Side-chain swaps in a minibinder against a Haliscomenobacter cohesin region

The target is the cohesin region of a cellulosome anchoring protein from Haliscomenobacter.

Target sequence: MKMYLRTIFFAFGLMLFSLTGIAQSTAITLKAEKKTASTGSKVCVNISVDNFNKMLATQYSLRWDPKVLEYTGVQGFKLPFLSKDNFGLVGIKKGFLTLVWIENNLLGADLPSGSTMYQVCFTVKGKAGSSSNISFSSSPTPFEAVNNKEQLAKVSVVNGSVTVK

Starting binder, the first template: RLRKRERREAVDEFKEMWQEFQEMLEEMEERGDPDEDEIEEAFEEFFKFFREFIFEIAREARR

Here is the predicted structure of the unmutated complex.
């Protein structure tokens, strides 16, 4: 892909020093809720976080079984500067959602451990007895988390699920 | 060091590139249902320098 109109920013990134975030901080933990819902109902799954301190940026992918769950939206944004525009929707029919978030003032944002960042919502189309994981993934958007000291945070995950009753 | 206005403009520029990338992906989908490998390659190209971009903007803001 060639994006001539934006090559200055991409080339700018290419010229960065060999020194990158070599120090690691405490891992952030991304958590997805476990829920039960009936066929045909709407269900919203909380996406929450632990150890989210002074974070400048984070990105990841979220995956589900598209035969069981149909994506309907994101809502309930608690992370500063988070909105629908931070989500990539090309994969929703294939069962994935991408997130890229930047703290717009570049100062770093905090969320208390256990805080919900947002909800992802679905219509349940799986039959009773089926289930879908709600899984964090490094594909297509890899895990990244960067704090305001330019340190990489490891990303740990606790996957969730929706069980159809 | 980036001034406050220049920092906001840099973040806004990234958001615009993200939106253009989403529009490009929508066009790929309309043209033909791209497989996951095609989608993954497009994302890898777009995010190739994301971390370094964030580091550079944050460093310039502190300078």
């Amino acid at each position: 892909m060639k994006m001539y109109l934006r090559t200055i920013f991409f080339a700018f990134g290419l010229m960065l020093f060999s020194l990158t975030g070599i120090a690691q901080s405490t891992a952030i933990t991304l958590k997805a809720e476990k829920k039960t819902a009936s066929t045909g109902s709407k269900v919203c799954v909380n996406i929450s976080v632990d150890n989210f301190n002074k974070m400048l940026a984070t990105q990841y992918s979220l995956r589900w079984d598209p035969k069981v769950l149909e994506y309907t939206g994101v809502q309930g944004f608690k992370l500063p500067f988070l909105s629908k525009d931070n989500f990539g929707l090309v994969g929703i029919k294939k069962g994935f959602l991408t997130l890229v978030w930047i703290e717009n003032n570049l100062l770093g944002a905090d969320l208390p451990s256990g805080s919900t960042m947002y909800q992802v919502c679905f219509t349940v189309k799986g039959k009773a007895g089926s289930s879908s994981n709600i899984s964090f993934s490094s594909s297509p958007t890899p895990f990244e988390a960067v704090n305001n000291k330019e340190q990489l945070a490891k990303v740990s995950v606790v996957n969730g699920s929706v069980t159809v009753k | 060091r980036l001034r406050k206005r220049e920092r906001r403009e840099a973040v806004d520029e990234f958001k615009e590139m993200w939106q253009e990338f989403q529009e490009m992906l929508e066009e790929m989908e309309e043209r033909g249902d791209p497989d996951e490998d095609e989608i993954e390659e497009a994302f890898e190209e777009f995010f190739k320098f994301f971390r370094e971009f964030i580091f550079e903007i944050a460093r310039e803001a502190r300078r």

All structures and effects on binding are computed predictions rather than measurements.

Candidate 1. The sequence containing W18F, E44R and F55I is predicted to bind more loosely than the template, which is kept. In the template, Trp18 hydrogen-bonds to the backbone of target Asp85 and rests on Gly88 and Val100, while Phe55 covers target Val146, Glu150 and Leu152. Binder Glu44 has no stable partner. The candidate cannot be placed reliably, and no single swap can be blamed.

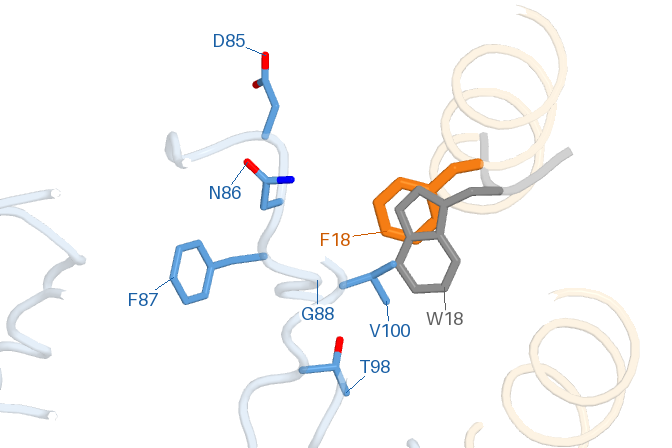
W18F beside target Asp85, Gly88 and Val100, with the old side chain gray, the new one orange and target residues blue. Here and below, any dashes link polar atoms that lie close in one sampled model; the text counts only contacts that most of the models share.

Candidate 2. What W18F alone produces is weaker predicted binding, so the template stands. The binder's Phe18 still meets target Val100 but loses Gly88 and, lacking the indole NH, the bond to Asp85. A new hydrogen bond from binder Gln22 to the target's Phe87 backbone apparently fails to compensate.

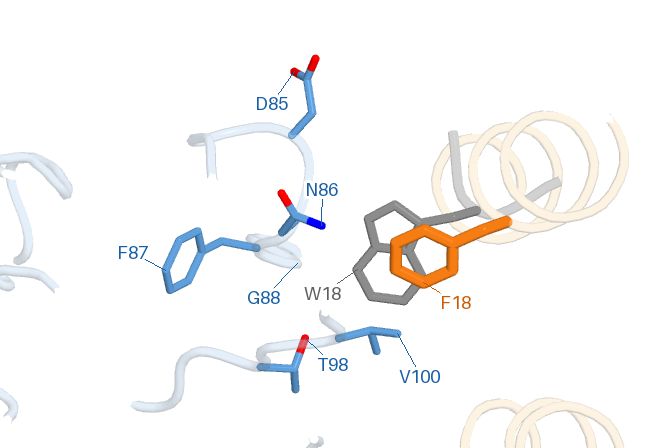
W18F with target Asp85, Asn86, Gly88 and Val100.

Candidate 3. The thing to know about E29L is that it strengthens the modelled interaction, giving a new template. In the binder's first helix, Glu29 only grazes target Val90, whereas leucine packs against it, plausibly a better match for a nonpolar neighbor. The binder also shifts: Ile57 gains target Ile102 and Ala61 gains Leu106, while Trp18 leaves Gly88 and Phe50 leaves Gln59.

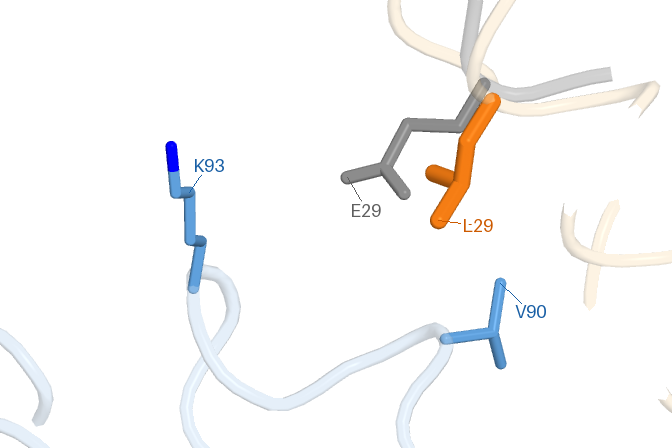
E29L with target Val90 and Lys93.

Candidate 4. The modelled complex suggests that W18H, F43I and A58G together loosen binding greatly, and they are dropped. Binder His18 keeps target Val100 but loses Asp85 and Asn86. Binder Ile43 keeps target Pro140 but trades Val90 and Thr98 for Phe96, and Gly58 hardly reaches target Glu150. All three side chains shrink, which probably leaves the shifted interface less well filled.

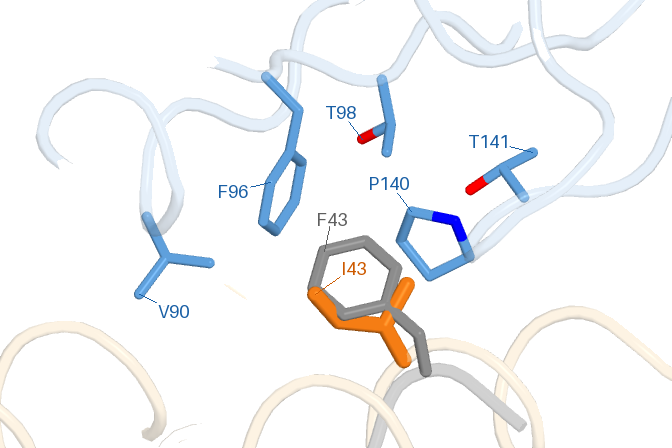
F43I with target Val90, Phe96, Thr98 and Pro140, the old binder laid onto the new pose.

Candidate 5. Consider K15P. Predicted affinity falls far below that of the template, which is retained. Binder Lys15 only brushes target Asn104, yet the candidate has no dependable pose. Proline lacks a backbone NH and probably disrupts the first helix between Phe14 and Trp18, both of which face the target.

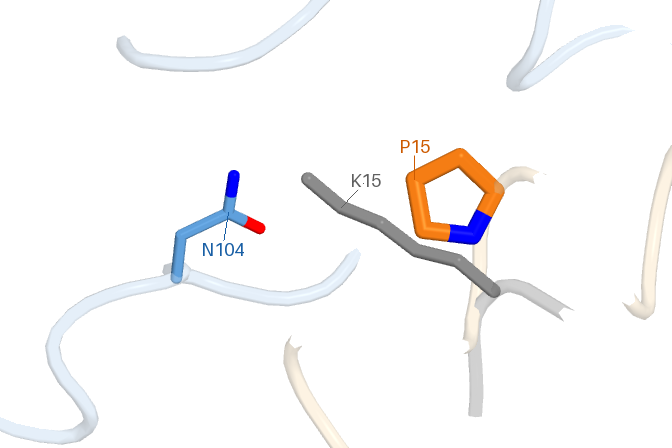
K15P near target Asn104, the variant laid onto the earlier design's pose.

Candidate 6. Q22A seems, in the model, to diminish affinity sharply and is discarded. Binder Gln22 lies at the edge of target Phe87, Gly88 and Leu89, and with alanine no convincing pose emerges. Such faint contacts do not explain so large a loss.

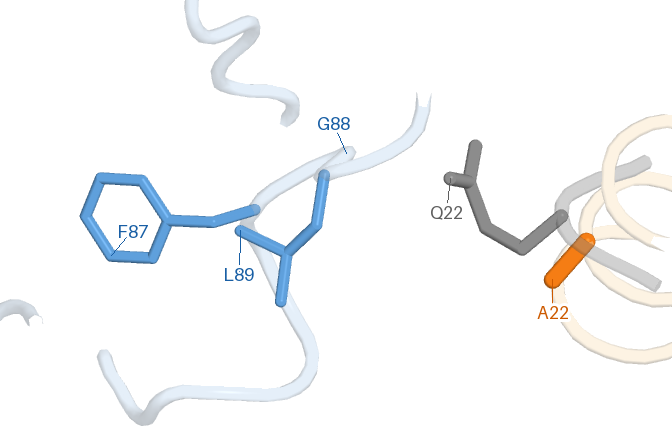
Q22A with target Phe87, Gly88 and Leu89.

Candidate 7. The sequence containing P34T, E36Y and E40S is predicted to bind far more loosely, leaving the template unchanged. In the binder's connecting loop, Thr34 loses the backbone hydrogen bond that Pro34 makes to target Lys94. In its second helix, Tyr36 exchanges a salt bridge with target Arg63 for a bond to the Val90 backbone and packing on Lys94 and Phe96, while Ser40 loses the bond to target Ser139. The pose moves, also breaking the salt bridge from binder Asp33 to target Lys94, and the lost polar links may outweigh the gains.

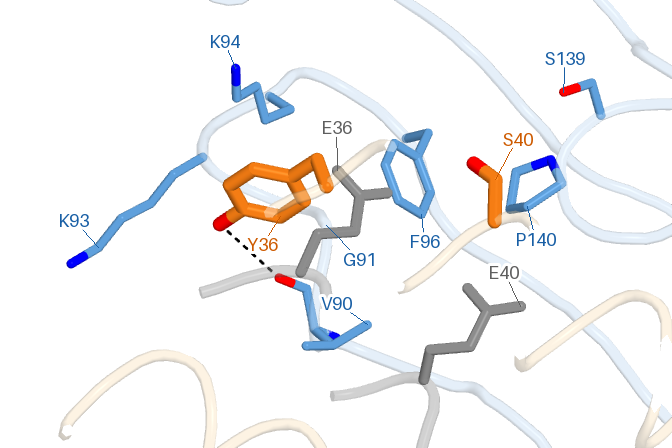
E36Y and E40S with target Val90, Lys94, Phe96, Ser139 and Pro140.

Candidate 8. What L29P produces is weaker computed binding, and leucine stays. Proline gives up target Val90 and may distort the end of the first helix. The binder shifts, and its Ile57 leaves target Ile102, reversing another contact that came with Leu29.

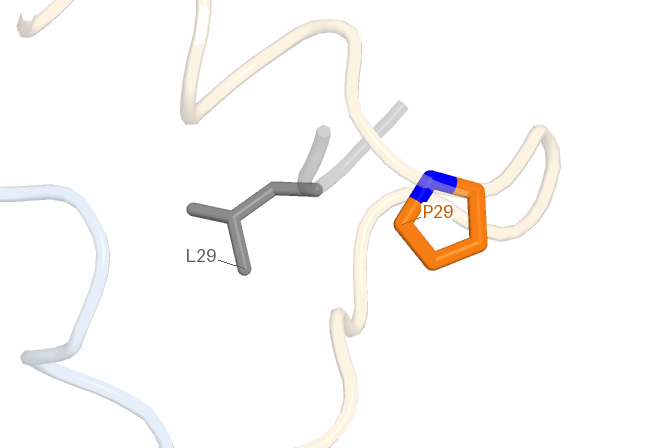
L29P, the old binder laid onto the new pose, with no target residue close enough to draw.

Candidate 9. The thing to know about E40K is that it weakens the predicted interaction, so it is not kept. Binder Glu40 hydrogen-bonds to target Ser139, whereas lysine merely skims Ser139 and Pro140. A carboxylate probably suits that serine better, though the pose also moves and binder Ile57 again loses target Ile102.

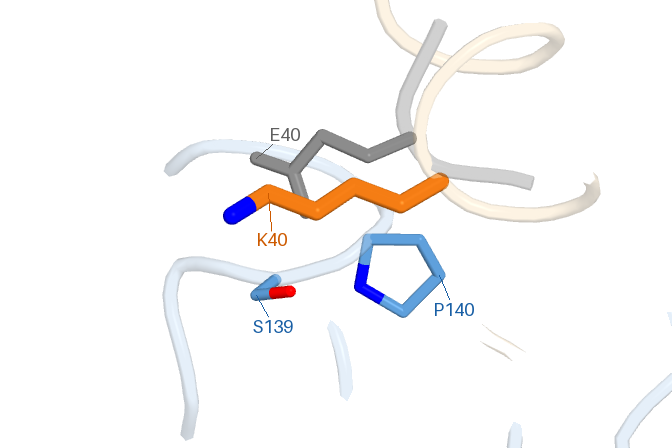
E40K with target Ser139 and Pro140.

Candidate 10. The model suggests that F14I, W18F and E40Q loosen binding greatly, and the template stands. They replace the binder's Phe14 ring on target Val100 and Ile102, its Trp18 donor to Asp85 and its Glu40 partner for Ser139. No reliable pose results. W18F is unfavorable alone, but the shares of the others are unknown.

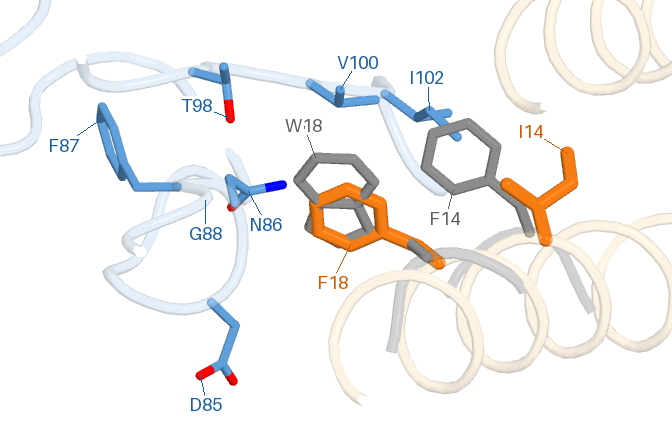
W18F and F14I with target Asp85, Asn86, Val100 and Ile102.

Candidate 11. Consider P34A. Predicted affinity is lowered, and proline is retained. Binder Ala34 makes no lasting contact, and target Lys94 loses its links to the backbone at that position and to binder Asp33 and Ile39. Proline's rigidity may hold the binder's loop in a shape that presents these neighbors.

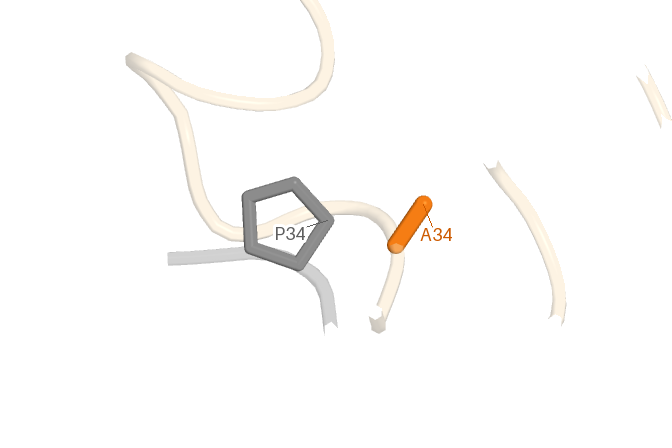
P34A, the old binder laid onto the new pose, with no target residue near enough to draw.

Candidate 12. W18F, F55I and R63A seem to diminish computed affinity severely, and none is adopted. Binder Arg63 has no steady partner, but the other swaps again alter Trp18 and take the Phe55 ring off target Val146 and Leu152. The candidate cannot be placed with confidence, and the role of Phe55 remains unseparated from that of Trp18.

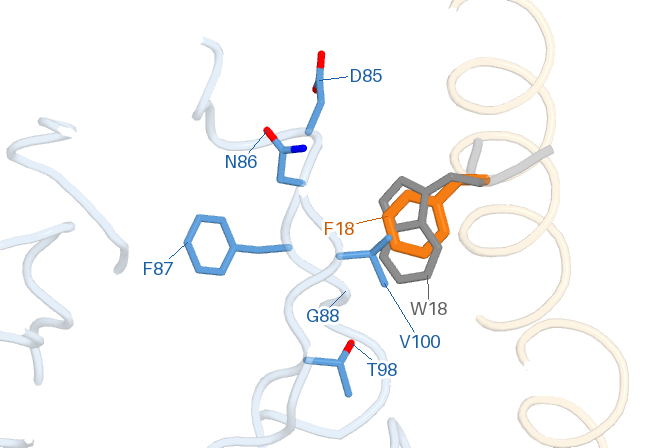
W18F near target Asp85, Asn86 and Val100, the variant laid onto the earlier design's pose.

Candidate 13. The sequence containing Q22N is predicted to bind more tightly and becomes the template. Binder Asn22 only grazes target Gly88 and Leu89, so the benefit may be indirect. Binder Trp18 moves its hydrogen bond from the target's Asp85 backbone to that of Asn86 and gains Thr98, and Lys15 reaches target Ile102, although Pro34 loses its bond to Lys94. Given the alanine result, a compact amide may suit this position.

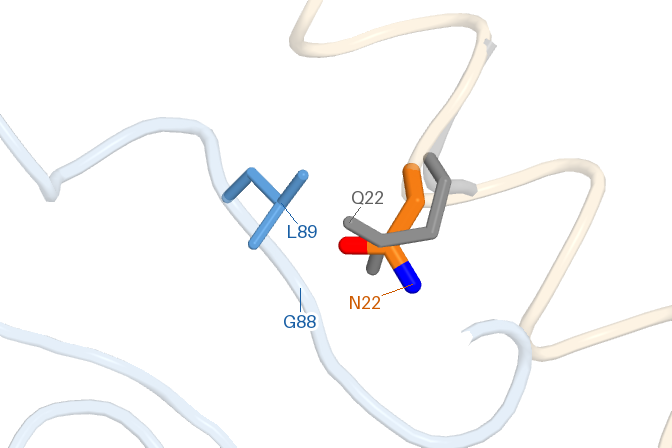
Q22N with target Gly88 and Leu89, the old binder laid onto the new pose.

Candidate 14. What L29Y, E45I and E52K produce is much weaker predicted binding, so all are dropped. Binder Tyr29 keeps target Val90 and adds Lys94. Binder Ile45 and Lys52, replacing largely unengaged glutamates, reach Ile8 and Met15 near the target's N-terminus. However, the pose shifts and undoes the Trp18 and Lys15 contacts gained with Asn22, which may matter more than these additions.

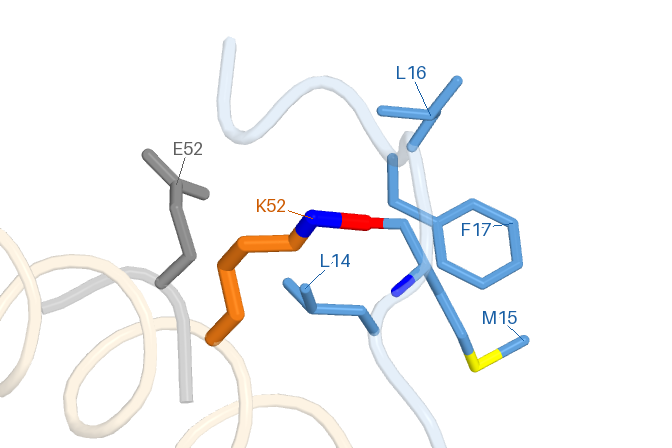
E52K with target Leu14, Met15, Leu16 and Phe17.

Candidate 15. The thing to know about V11N, E13H and W18K is that they greatly weaken the modelled interaction, and the template is kept. Binder Glu13 hardly meets the target, but Val11 packs against target Ile102, Asn104 and Leu106, and Trp18 against Asn86, Thr98 and Val100. No trustworthy pose remains, plausibly because polar and charged side chains replace nonpolar packing.

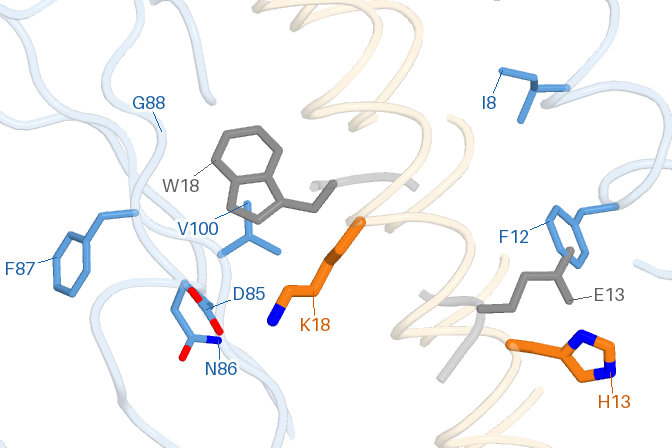
W18K and E13H with target Ile8, Phe12, Asn86 and Val100.

Candidate 16. The modelled complex suggests that V11A, E36D and E44R tighten binding, and all three are kept. Binder Ala11 loses target Ile102 but retains Asn104 and Leu106. Binder Asp36 forms a salt bridge with target Lys94, which Glu36 only brushes, while position 44 stays unengaged. The salt bridge is a plausible cause, but no variant isolates it.

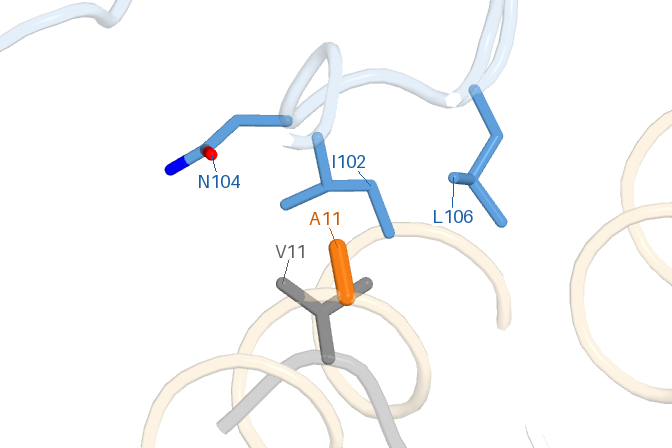
V11A with target Ile102, Asn104 and Leu106.

The best design carries V11A, Q22N, E29L, E36D and E44R. It is predicted to bind far better than the starting binder, with a confidently modelled interface.

Final sequence: RLRKRERREAADEFKEMWQEFNEMLEEMLERGDPDDDEIEEAFREFFKFFREFIFEIAREARR

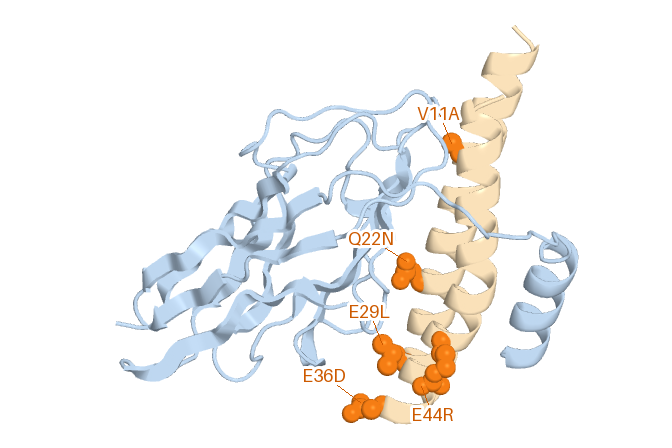
The final complex, with the target pale blue, the binder pale orange and side chains that differ from the start as orange spheres.

The predictions favor a nonpolar binder face over the target's Thr98, Val100 and Ile102 strand. Binder Phe14, Trp18, Phe43, Phe47, Phe50 and Ile57 supply it, though only position 18 is tested alone. There, tryptophan offers both a broad ring and a hydrogen-bond donor, and every candidate replacing it fares worse. Binder Leu25 and Leu29 cover target Val90, while Ala11, Ile57 and Ala61 meet target Leu106 and Phe55 meets Leu152.

At the rim, the favored design pairs binder Asp36 with target Lys94, Arg51 with Glu144 and Arg62 with Glu150. The predictions also prefer asparagine at binder position 22, proline at 34 and glutamate over lysine at 40. They argue against proline in the first helix, alanine at 22, and combinations that shrink the central aromatic side chains or make the packing face polar.